User: The target is a 4Fe-4S ferredoxin-type domain-containing protein from Mucoromycotina.

Target sequence: MDTQFNHENDLQNCVDADYVTLNGFSFCTRHGLEVCEKCPIDSISDNNSKIEEMLTEKLSEEEIEKKWKGDSRSPFSVTKQWTRVGSGKPGCLEHKTVACPECFNWGDKILSDIQGKKKTKRAARKGKDKSNTRLE

Starting nanobody, numbered sequentially along the chain: QLQLVESGGGLVQPGGSLRLSCEASGSISDIKHMAWYRQAPGKQRELVAWISRGGRTNYADSVKGRFTISRDNAKNTVYLQMNSLRPEDTAIYYCAAIQNDPYYGKRHWGKGTPVTVSS

Computed backbone of the complex, before any changes:
Amino acid sequence: MDTQFNHENDLQNCVDADYVTLNGFSFCTRHGLEVCEKCPIDSISDNNSKIEEMLTEKLSEEEIEKKWKGDSRSPFSVTKQWTRVGSGKPGCLEHKTVACPECFNWGDKILSDIQGKKKTKRAARKGKDKSNTRLE
Amino acid sequence: QLQLVESGGGLVQPGGSLRLSCEASGSISDIKHMAWYRQAPGKQRELVAWISRGGRTNYADSVKGRFTISRDNAKNTVYLQMNSLRPEDTAIYYCAAIQNDPYYGKRHWGKGTPVTVSS
């Protein structure tokens, strides 16, 4: 359970996969990192393709050009537990749902941050990690 | 099932140039990113450059301005043009590819092609 996020020695939970994909976002299986120097894995550009699909559906080209950081954004990490559910696919532990949009919501967090849905956006950018600001 | 085959490595003098190629074959559907890594003796394998299907590129700081990655999607081939080579570029160069998988996946690796920069 906890071995998929923070354990250095998690091969038995990872079964033989270099990365897991959670709602379209890929992370190294051993450490739950989008960018991992030890594996190594660098999924930031792969995951940005998923984000960019969402952004082009919701935002104007001008908003994206001005506000979307692309590969220079802070890397994500897995913060919610996942496990193999009945189909063998990765699902969230809480809801046992493959690709759970509530547990695996990195795209929604980026969109919300760009749209400025938090009233303290300017203060949050100076002193806060965007991973702590979940909207939608 | 995905196979990656590198070519173009060899011995070259400092200041010289080489062009590496990597052709993907077998199960080549949905390859999004291709990359070059290198590993010198006694060092960890490091990312050199990568390129997306759409042509976005990224380079290690140590090779910026000297190396150029490019991709021919029709041939499923990625290239690395290496100019102004230095002895510290000596390494085995590996082609790598990531296929999109909605659940679990593995990075695919070529066997590597050695590059030696030496007088």

All structures and binding changes here are computed, not measured.

Does the nanobody's Arg107 to Ser mutant still hold onto the target as well as before?

Model: Yes, about as well, by prediction. Residue 107, in CDR3, hydrogen-bonds to target Asp18 through its backbone, which serine can do just like arginine. The parent sequence stays unchanged.

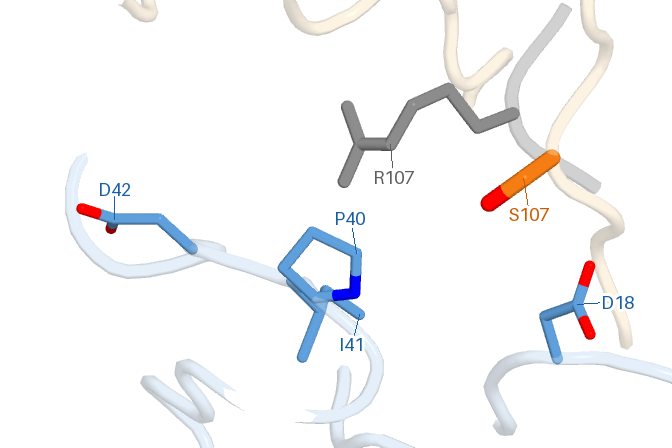
Arg107 to Ser, with the old side chain gray, the new one orange, and target Asp18, Pro40, Ile41 and Asp42 blue. Each close-up shows one of several predicted models, with close polar atoms joined by dashes; the description keeps to bonds found in a majority of the models.

User: Compared with the parent sequence, does Trp50 to Pro with Asp101 to Arg improve binding?

Model: No, predicted binding declines sharply. In the parent, Trp50 of CDR2 rests against target Ser45, and the backbone of Asp101 in CDR3 bonds to target Thr21. The mutant cannot be placed reliably, and neither mutation can be blamed alone.

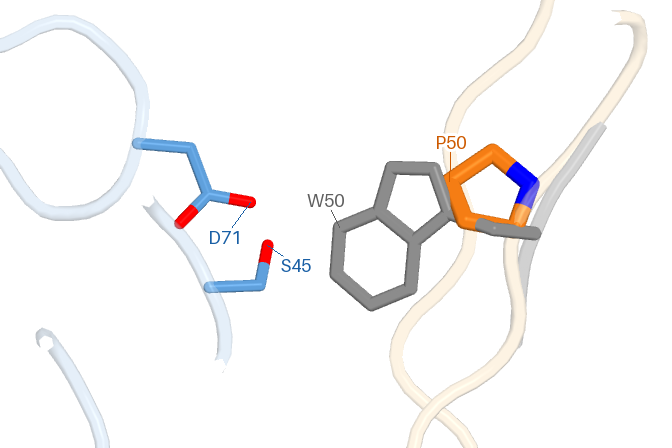
Trp50 to Pro near target Ser45 and Asp71, with the mutant laid onto the parent's pose.

User: Would Gly105 to Tyr with Arg107 to Tyr count as affinity-maturing?

Model: No, the pair severely erodes predicted affinity. Gly105 in CDR3 pairs its backbone with those of target Asp18 and Tyr19, and the mutant has no dependable binding arrangement. Bulky rings may crowd that close approach, though either could be responsible.

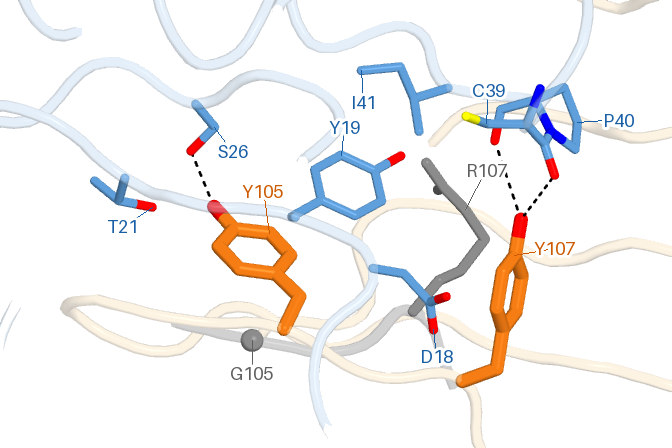
Gly105 to Tyr and Arg107 to Tyr, with target residues including Asp18, Tyr19 and Pro40.

User: Tell me plainly whether Pro102 to Thr with Arg107 to Leu helps or harms binding.

Model: Neither, really, in the prediction. Residue 102 only grazes target Thr21 either way, and leucine keeps the backbone bond to target Asp18. Binder Tyr37 gains contact with target Pro40, while binder Asp101 loses its bond to target Thr21. Neither mutation is kept.

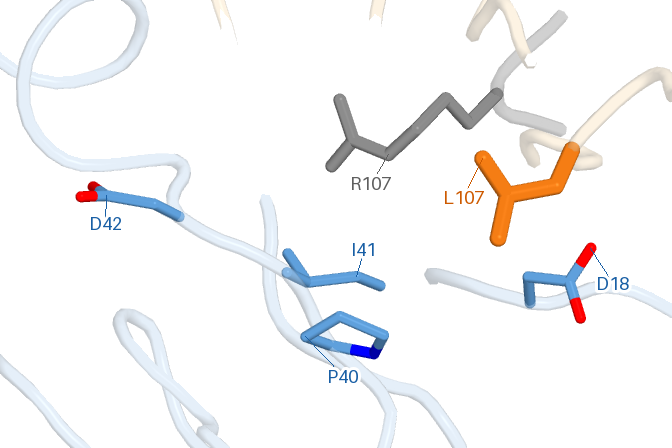
Arg107 to Leu beside target Asp18, Pro40, Ile41 and Asp42.

User: Up, down or flat: binding after Asp101 to Ala with Gly105 to Arg?

Model: Far down, as modelled. The original residues make backbone bonds to target Asp18, Tyr19 and Thr21, but the mutant's placement is too uncertain to say what survives. Bulk at 105 is again a suspect, as is losing the aspartate.

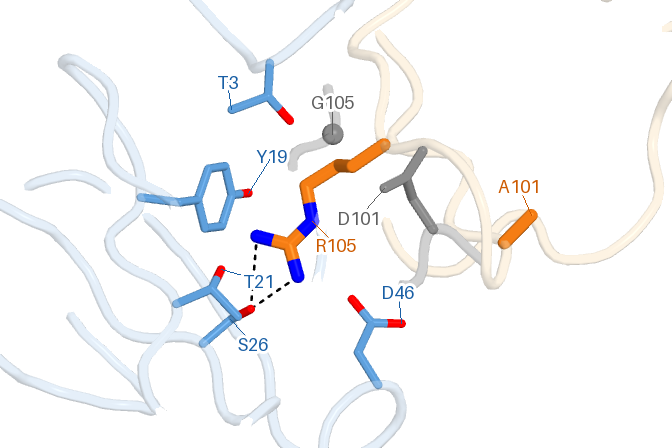
Gly105 to Arg and Asp101 to Ala, with target residues including Tyr19, Thr21 and Ser26.

User: True or false: Ser52 to Asn changes binding very little.

Model: False; predicted binding improves. Ser52 in CDR2 has no consistent partner, whereas asparagine lies against target Asp42 and hydrogen-bonds to it and to target Ser45. The longer amide probably bridges a gap to this polar patch. The backbone of binder Gly54 also bonds to target Ser45, and binder Ile98 meets target Ile41. This becomes the parent sequence.

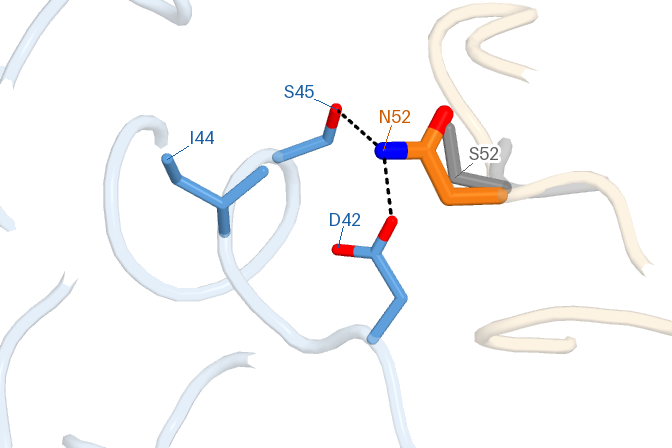
Ser52 to Asn near target Asp42, Ile44 and Ser45, with the old binder laid onto the new pose.

User: With Asn52 to Asp and Gly105 to Ser, does the nanobody hold on as well as before?

Model: Yes, and it is predicted to hold even better. Ser105 keeps the backbone pairing and adds contact with target Tyr19. Asp52 gives up asparagine's bonds and sits near target Asp46, normally an unfavorable meeting of like charges.

The pose also shifts. Binder His33, Tyr37 and Trp50 engage target Asp46, Pro40 and Ser45 respectively, while the recent Gly54 and Ile98 contacts disappear, along with a salt bridge from binder Arg56 to target Asp42. Neither mutation can take sole credit, and both enter the parent sequence.

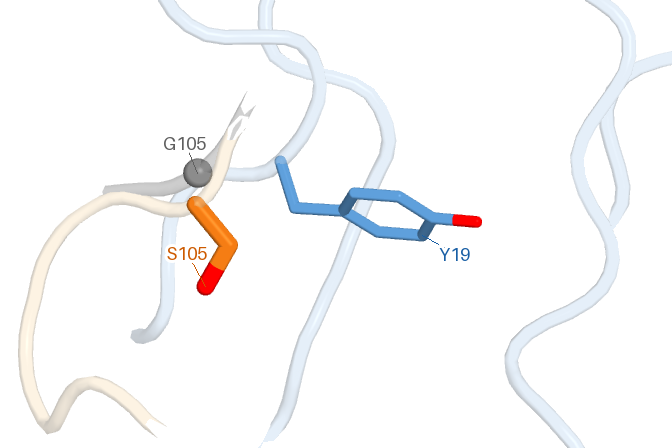
Gly105 to Ser beside target Tyr19.

User: Does Asn58 to Ser with Ser105 to Glu improve on that parent?

Model: No, computed binding declines. Residue 58 in CDR2 only brushes the target in either form, and Glu105 retains serine's contacts. Binder Tyr37 loses its bond to target Pro40, while binder Lys32 gains a salt bridge to target Asp46 but approaches the like-charged target Lys50. These mixed changes offer no single cause.

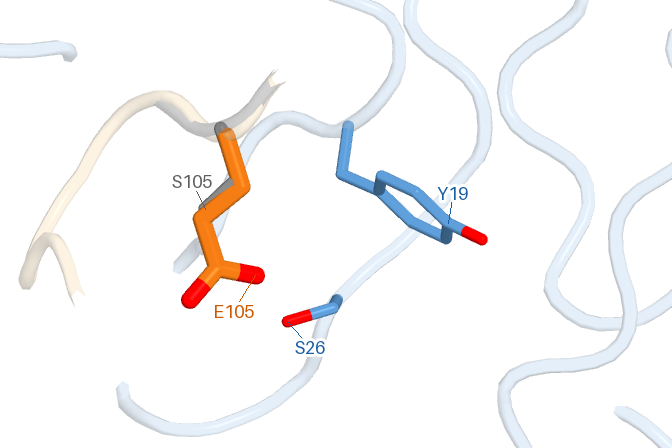
Ser105 to Glu with target Tyr19 and Ser26.

User: Would Trp50 to Pro with Arg107 to Lys be an affinity-maturing change?

Model: Yes, it matures predicted affinity. Residue 50 trades contact with target Ser45 for target Asp42. Binder Leu47 settles against target Pro40 and Ile41, and binder His33 against target Asp46, perhaps because removing the large indole allows a closer fit. Lys107 keeps arginine's contacts except the salt bridge to target Asp18, and binder Ser105 stops leaning on target Tyr19. Both mutations are carried forward, so proline is acceptable here despite its earlier showing alongside Arg101.

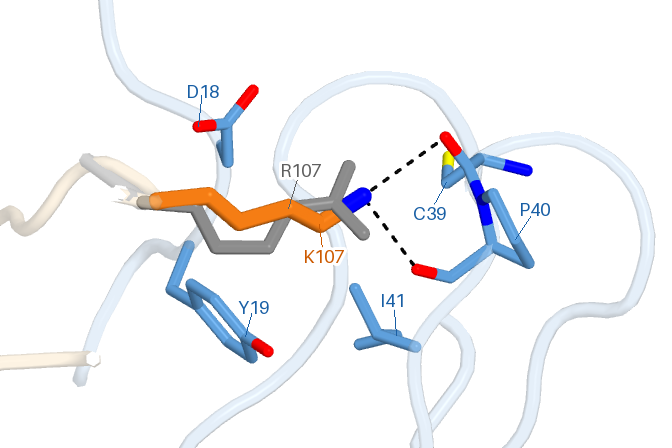
Arg107 to Lys among target Asp18, Tyr19, Cys39, Pro40 and Ile41.

User: Plainly, does Lys107 to His help or harm?

Model: Neither, according to the prediction. Histidine loses lysine's bonds to the backbone of target Cys39 and Pro40 but adds bonds to target Asp18 and Tyr19, apparently an even trade. Its own backbone bond persists. The parent keeps lysine.

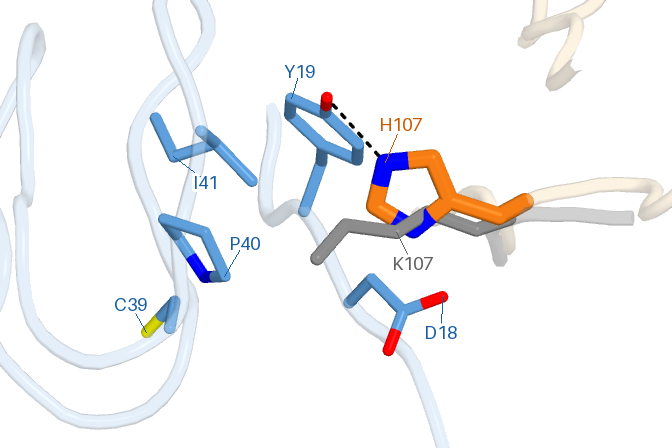
Lys107 to His among target Asp18, Tyr19, Cys39, Pro40 and Ile41.

User: Is binding up, down or flat after Lys32 to His with Ser105 to Thr?

Model: Down, by prediction. In CDR1, residue 32 stays against target Asp46 and bonds to it instead of target Ser26. Thr105 preserves the backbone pairing and adds contact with target Tyr19. Threonine's branching or the loss of lysine's charge might be costly, but the contacts do not settle it.

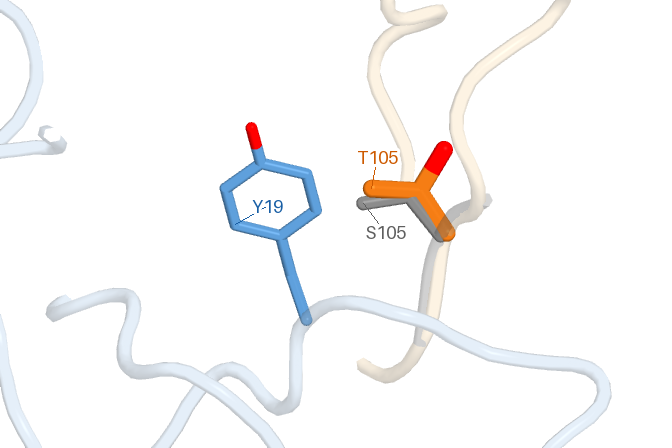
Ser105 to Thr beside target Tyr19.

User: True or false: Lys32 to Asn with Tyr104 to Ser makes little difference.

Model: False; modelled binding deteriorates greatly. In the parent, Tyr104 of CDR3 nestles among target Val15, Ala17, Val20, Trp82, Lys89 and Pro90 and bonds to the backbone of target Gly88. The mutant has no trustworthy pose. Emptying that largely hydrophobic pocket is a plausible cause, although binder Lys32 changes too.

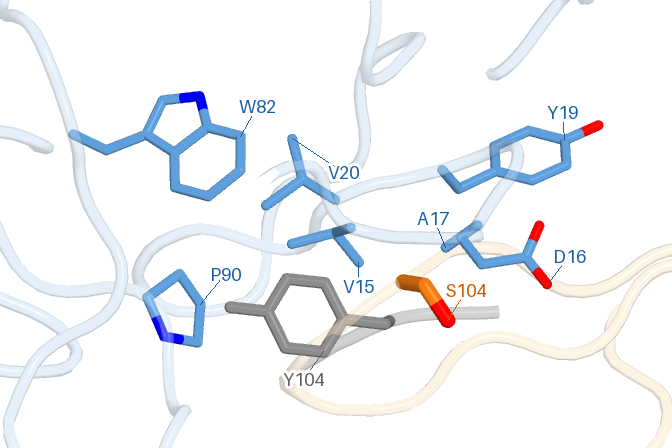
Tyr104 to Ser laid onto the parent's pose, with target residues including Ala17, Val20, Trp82 and Pro90.

User: Does Tyr104 to Ser alone hold on as well as the parent sequence?

Model: No, it is predicted to hold far less well. Serine merely skims target Ala17, Tyr19, Val20 and Thr21, and binder Lys106 loses contact with target Ala17. This mutation suffices for a large loss, probably because serine can neither fill the pocket nor reach target Gly88.

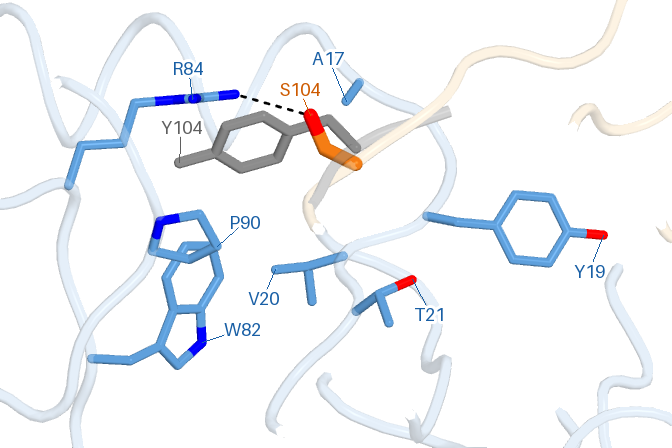
Tyr104 to Ser, with target residues including Ala17, Val20, Trp82 and Pro90.

User: Does changing Lys107 back to Arg improve binding?

Model: No, predicted binding is on a par. Arginine restores the salt bridge with target Asp18, while binder Lys106 loses contact with target Ala17. Lysine stays. Since the two are interchangeable here, the earlier paired gain probably comes from Trp50 to Pro.

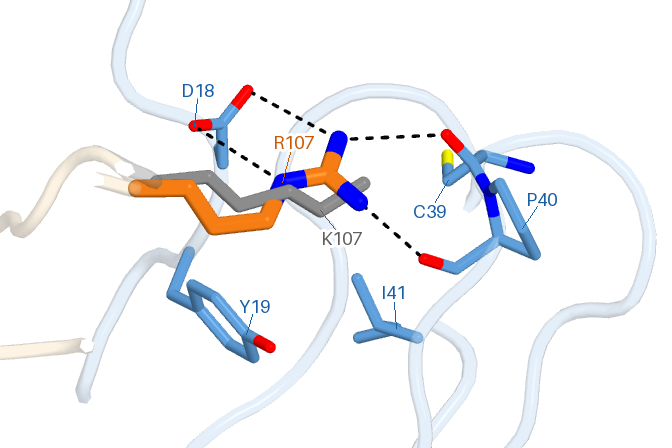
Lys107 to Arg among target Asp18, Tyr19, Cys39, Pro40 and Ile41.

User: Would Lys32 to Arg mature affinity?

Model: No, computed affinity stays flat. Arginine keeps the bond to target Ser26 and adds a salt bridge to target Asp46, and binder Ser105 regains contact with target Tyr19. The cost of stripping water from the charges may offset their attraction. The parent is unchanged.

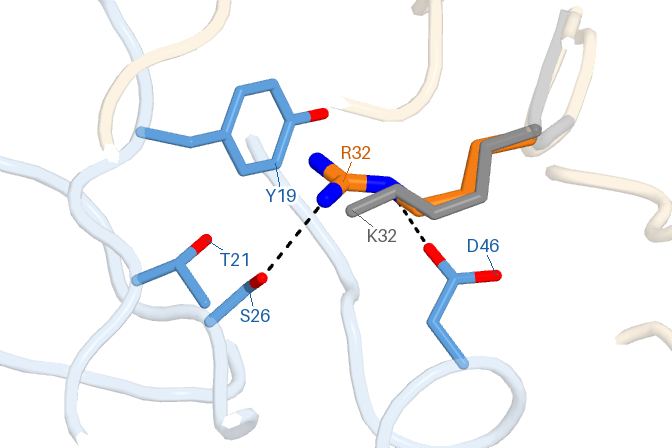
Lys32 to Arg with target Tyr19, Thr21, Ser26 and Asp46.

User: Does Tyr104 to His help or harm?

Model: It harms predicted binding badly. Of tyrosine's pocket contacts, histidine retains only target Ala17, and the bond to target Gly88 is gone. Binder Lys106 also loses its salt bridge to target Asp16, and binder Leu47 its contact with target Ile41. A smaller, more polar ring seems a poor match for this pocket.

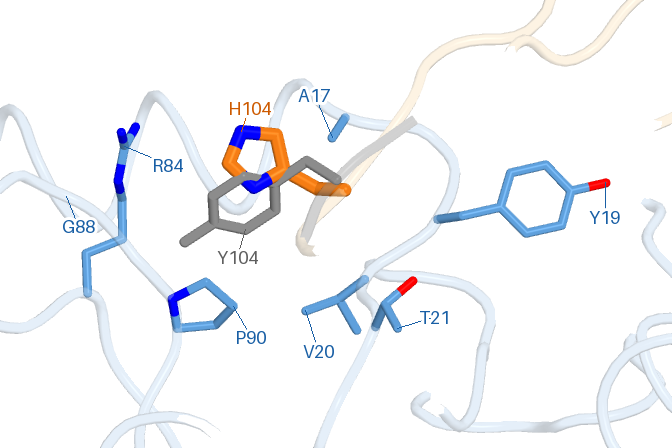
Tyr104 to His, with target residues including Ala17, Val20, Gly88 and Pro90.

User: Up, down or flat: His33 to Asn with Pro102 to Glu?

Model: Steeply down, in the prediction. Asn33 still bonds to target Asp46 but lacks histidine's snug fit against it, while Glu102, like proline, hardly reaches target Thr21. Among other rearrangements, binder Leu47 leaves target Pro40 and Ile41. Losing the histidine ring or making CDR3 looser and more acidic could each contribute.

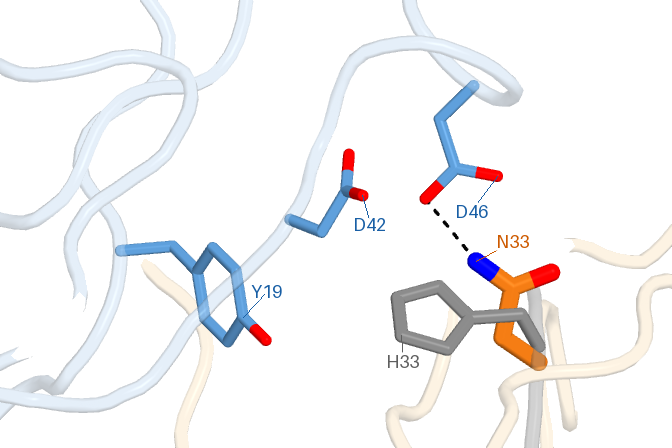
His33 to Asn near target Tyr19, Asp42 and Asp46.

User: True or false: Asp101 to Tyr changes binding very little.

Model: False; predicted binding deteriorates severely. Asp101 only grazes target Thr21 in this parent, and tyrosine finds no lasting partner, so direct contacts do not explain the drop. Elsewhere, binder Leu47 leaves target Pro40 and Ile41, and binder Arg56 loses its bond to target Ser49, although CDR3 gains some contact. Aspartate may help shape the loop.

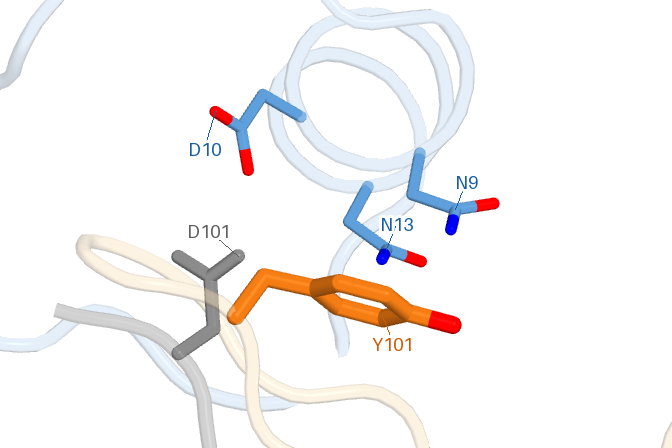
Asp101 to Tyr with target Asn9, Asp10 and Asn13.

User: Which design ranks best overall?

Model: The current parent sequence, predicted to bind far better than the start, with a confidently modelled interface. Its net mutations are Trp50 to Pro, Ser52 to Asp, Gly105 to Ser and Arg107 to Lys.

Final sequence: QLQLVESGGGLVQPGGSLRLSCEASGSISDIKHMAWYRQAPGKQRELVAPIDRGGRTNYADSVKGRFTISRDNAKNTVYLQMNSLRPEDTAIYYCAAIQNDPYYSKKHWGKGTPVTVSS

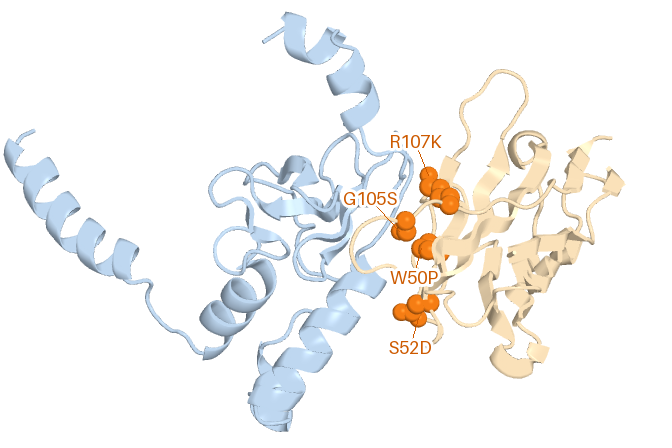
The final complex, with the target pale blue, the binder pale orange and side chains that differ from the start as orange spheres.

User: What does this target want from a binder?

Model: The predictions favor a CDR3 that pairs its backbone with target Asp18, Tyr19 and Thr21 and seats Tyr104 in the pocket around target Val20, Trp82 and Pro90. Nearby, binder Tyr103 lies against target Lys89, Pro90 and Val98, and binder Lys106 pairs with target Asp16, though neither is varied. Small residues appear preferable at binder position 105, with serine in the best design, but every substitution there comes with another mutation. Position 107 bonds through its backbone and tolerates several side chains.

Outside CDR3, they favor compact proline at binder position 50, with framework Tyr37 and Leu47 against target Pro40. Lysine or arginine at 32 and histidine at 33 suit the acidic target Asp46. At binder position 52, asparagine outranks serine, while aspartate's own contribution is unresolved.

The predictions most clearly disfavor serine or histidine at 104 and tyrosine at 101. Paired mutations also suggest avoiding bulk at 105 and keeping both His33 and Asp101, even though that aspartate makes little direct contact.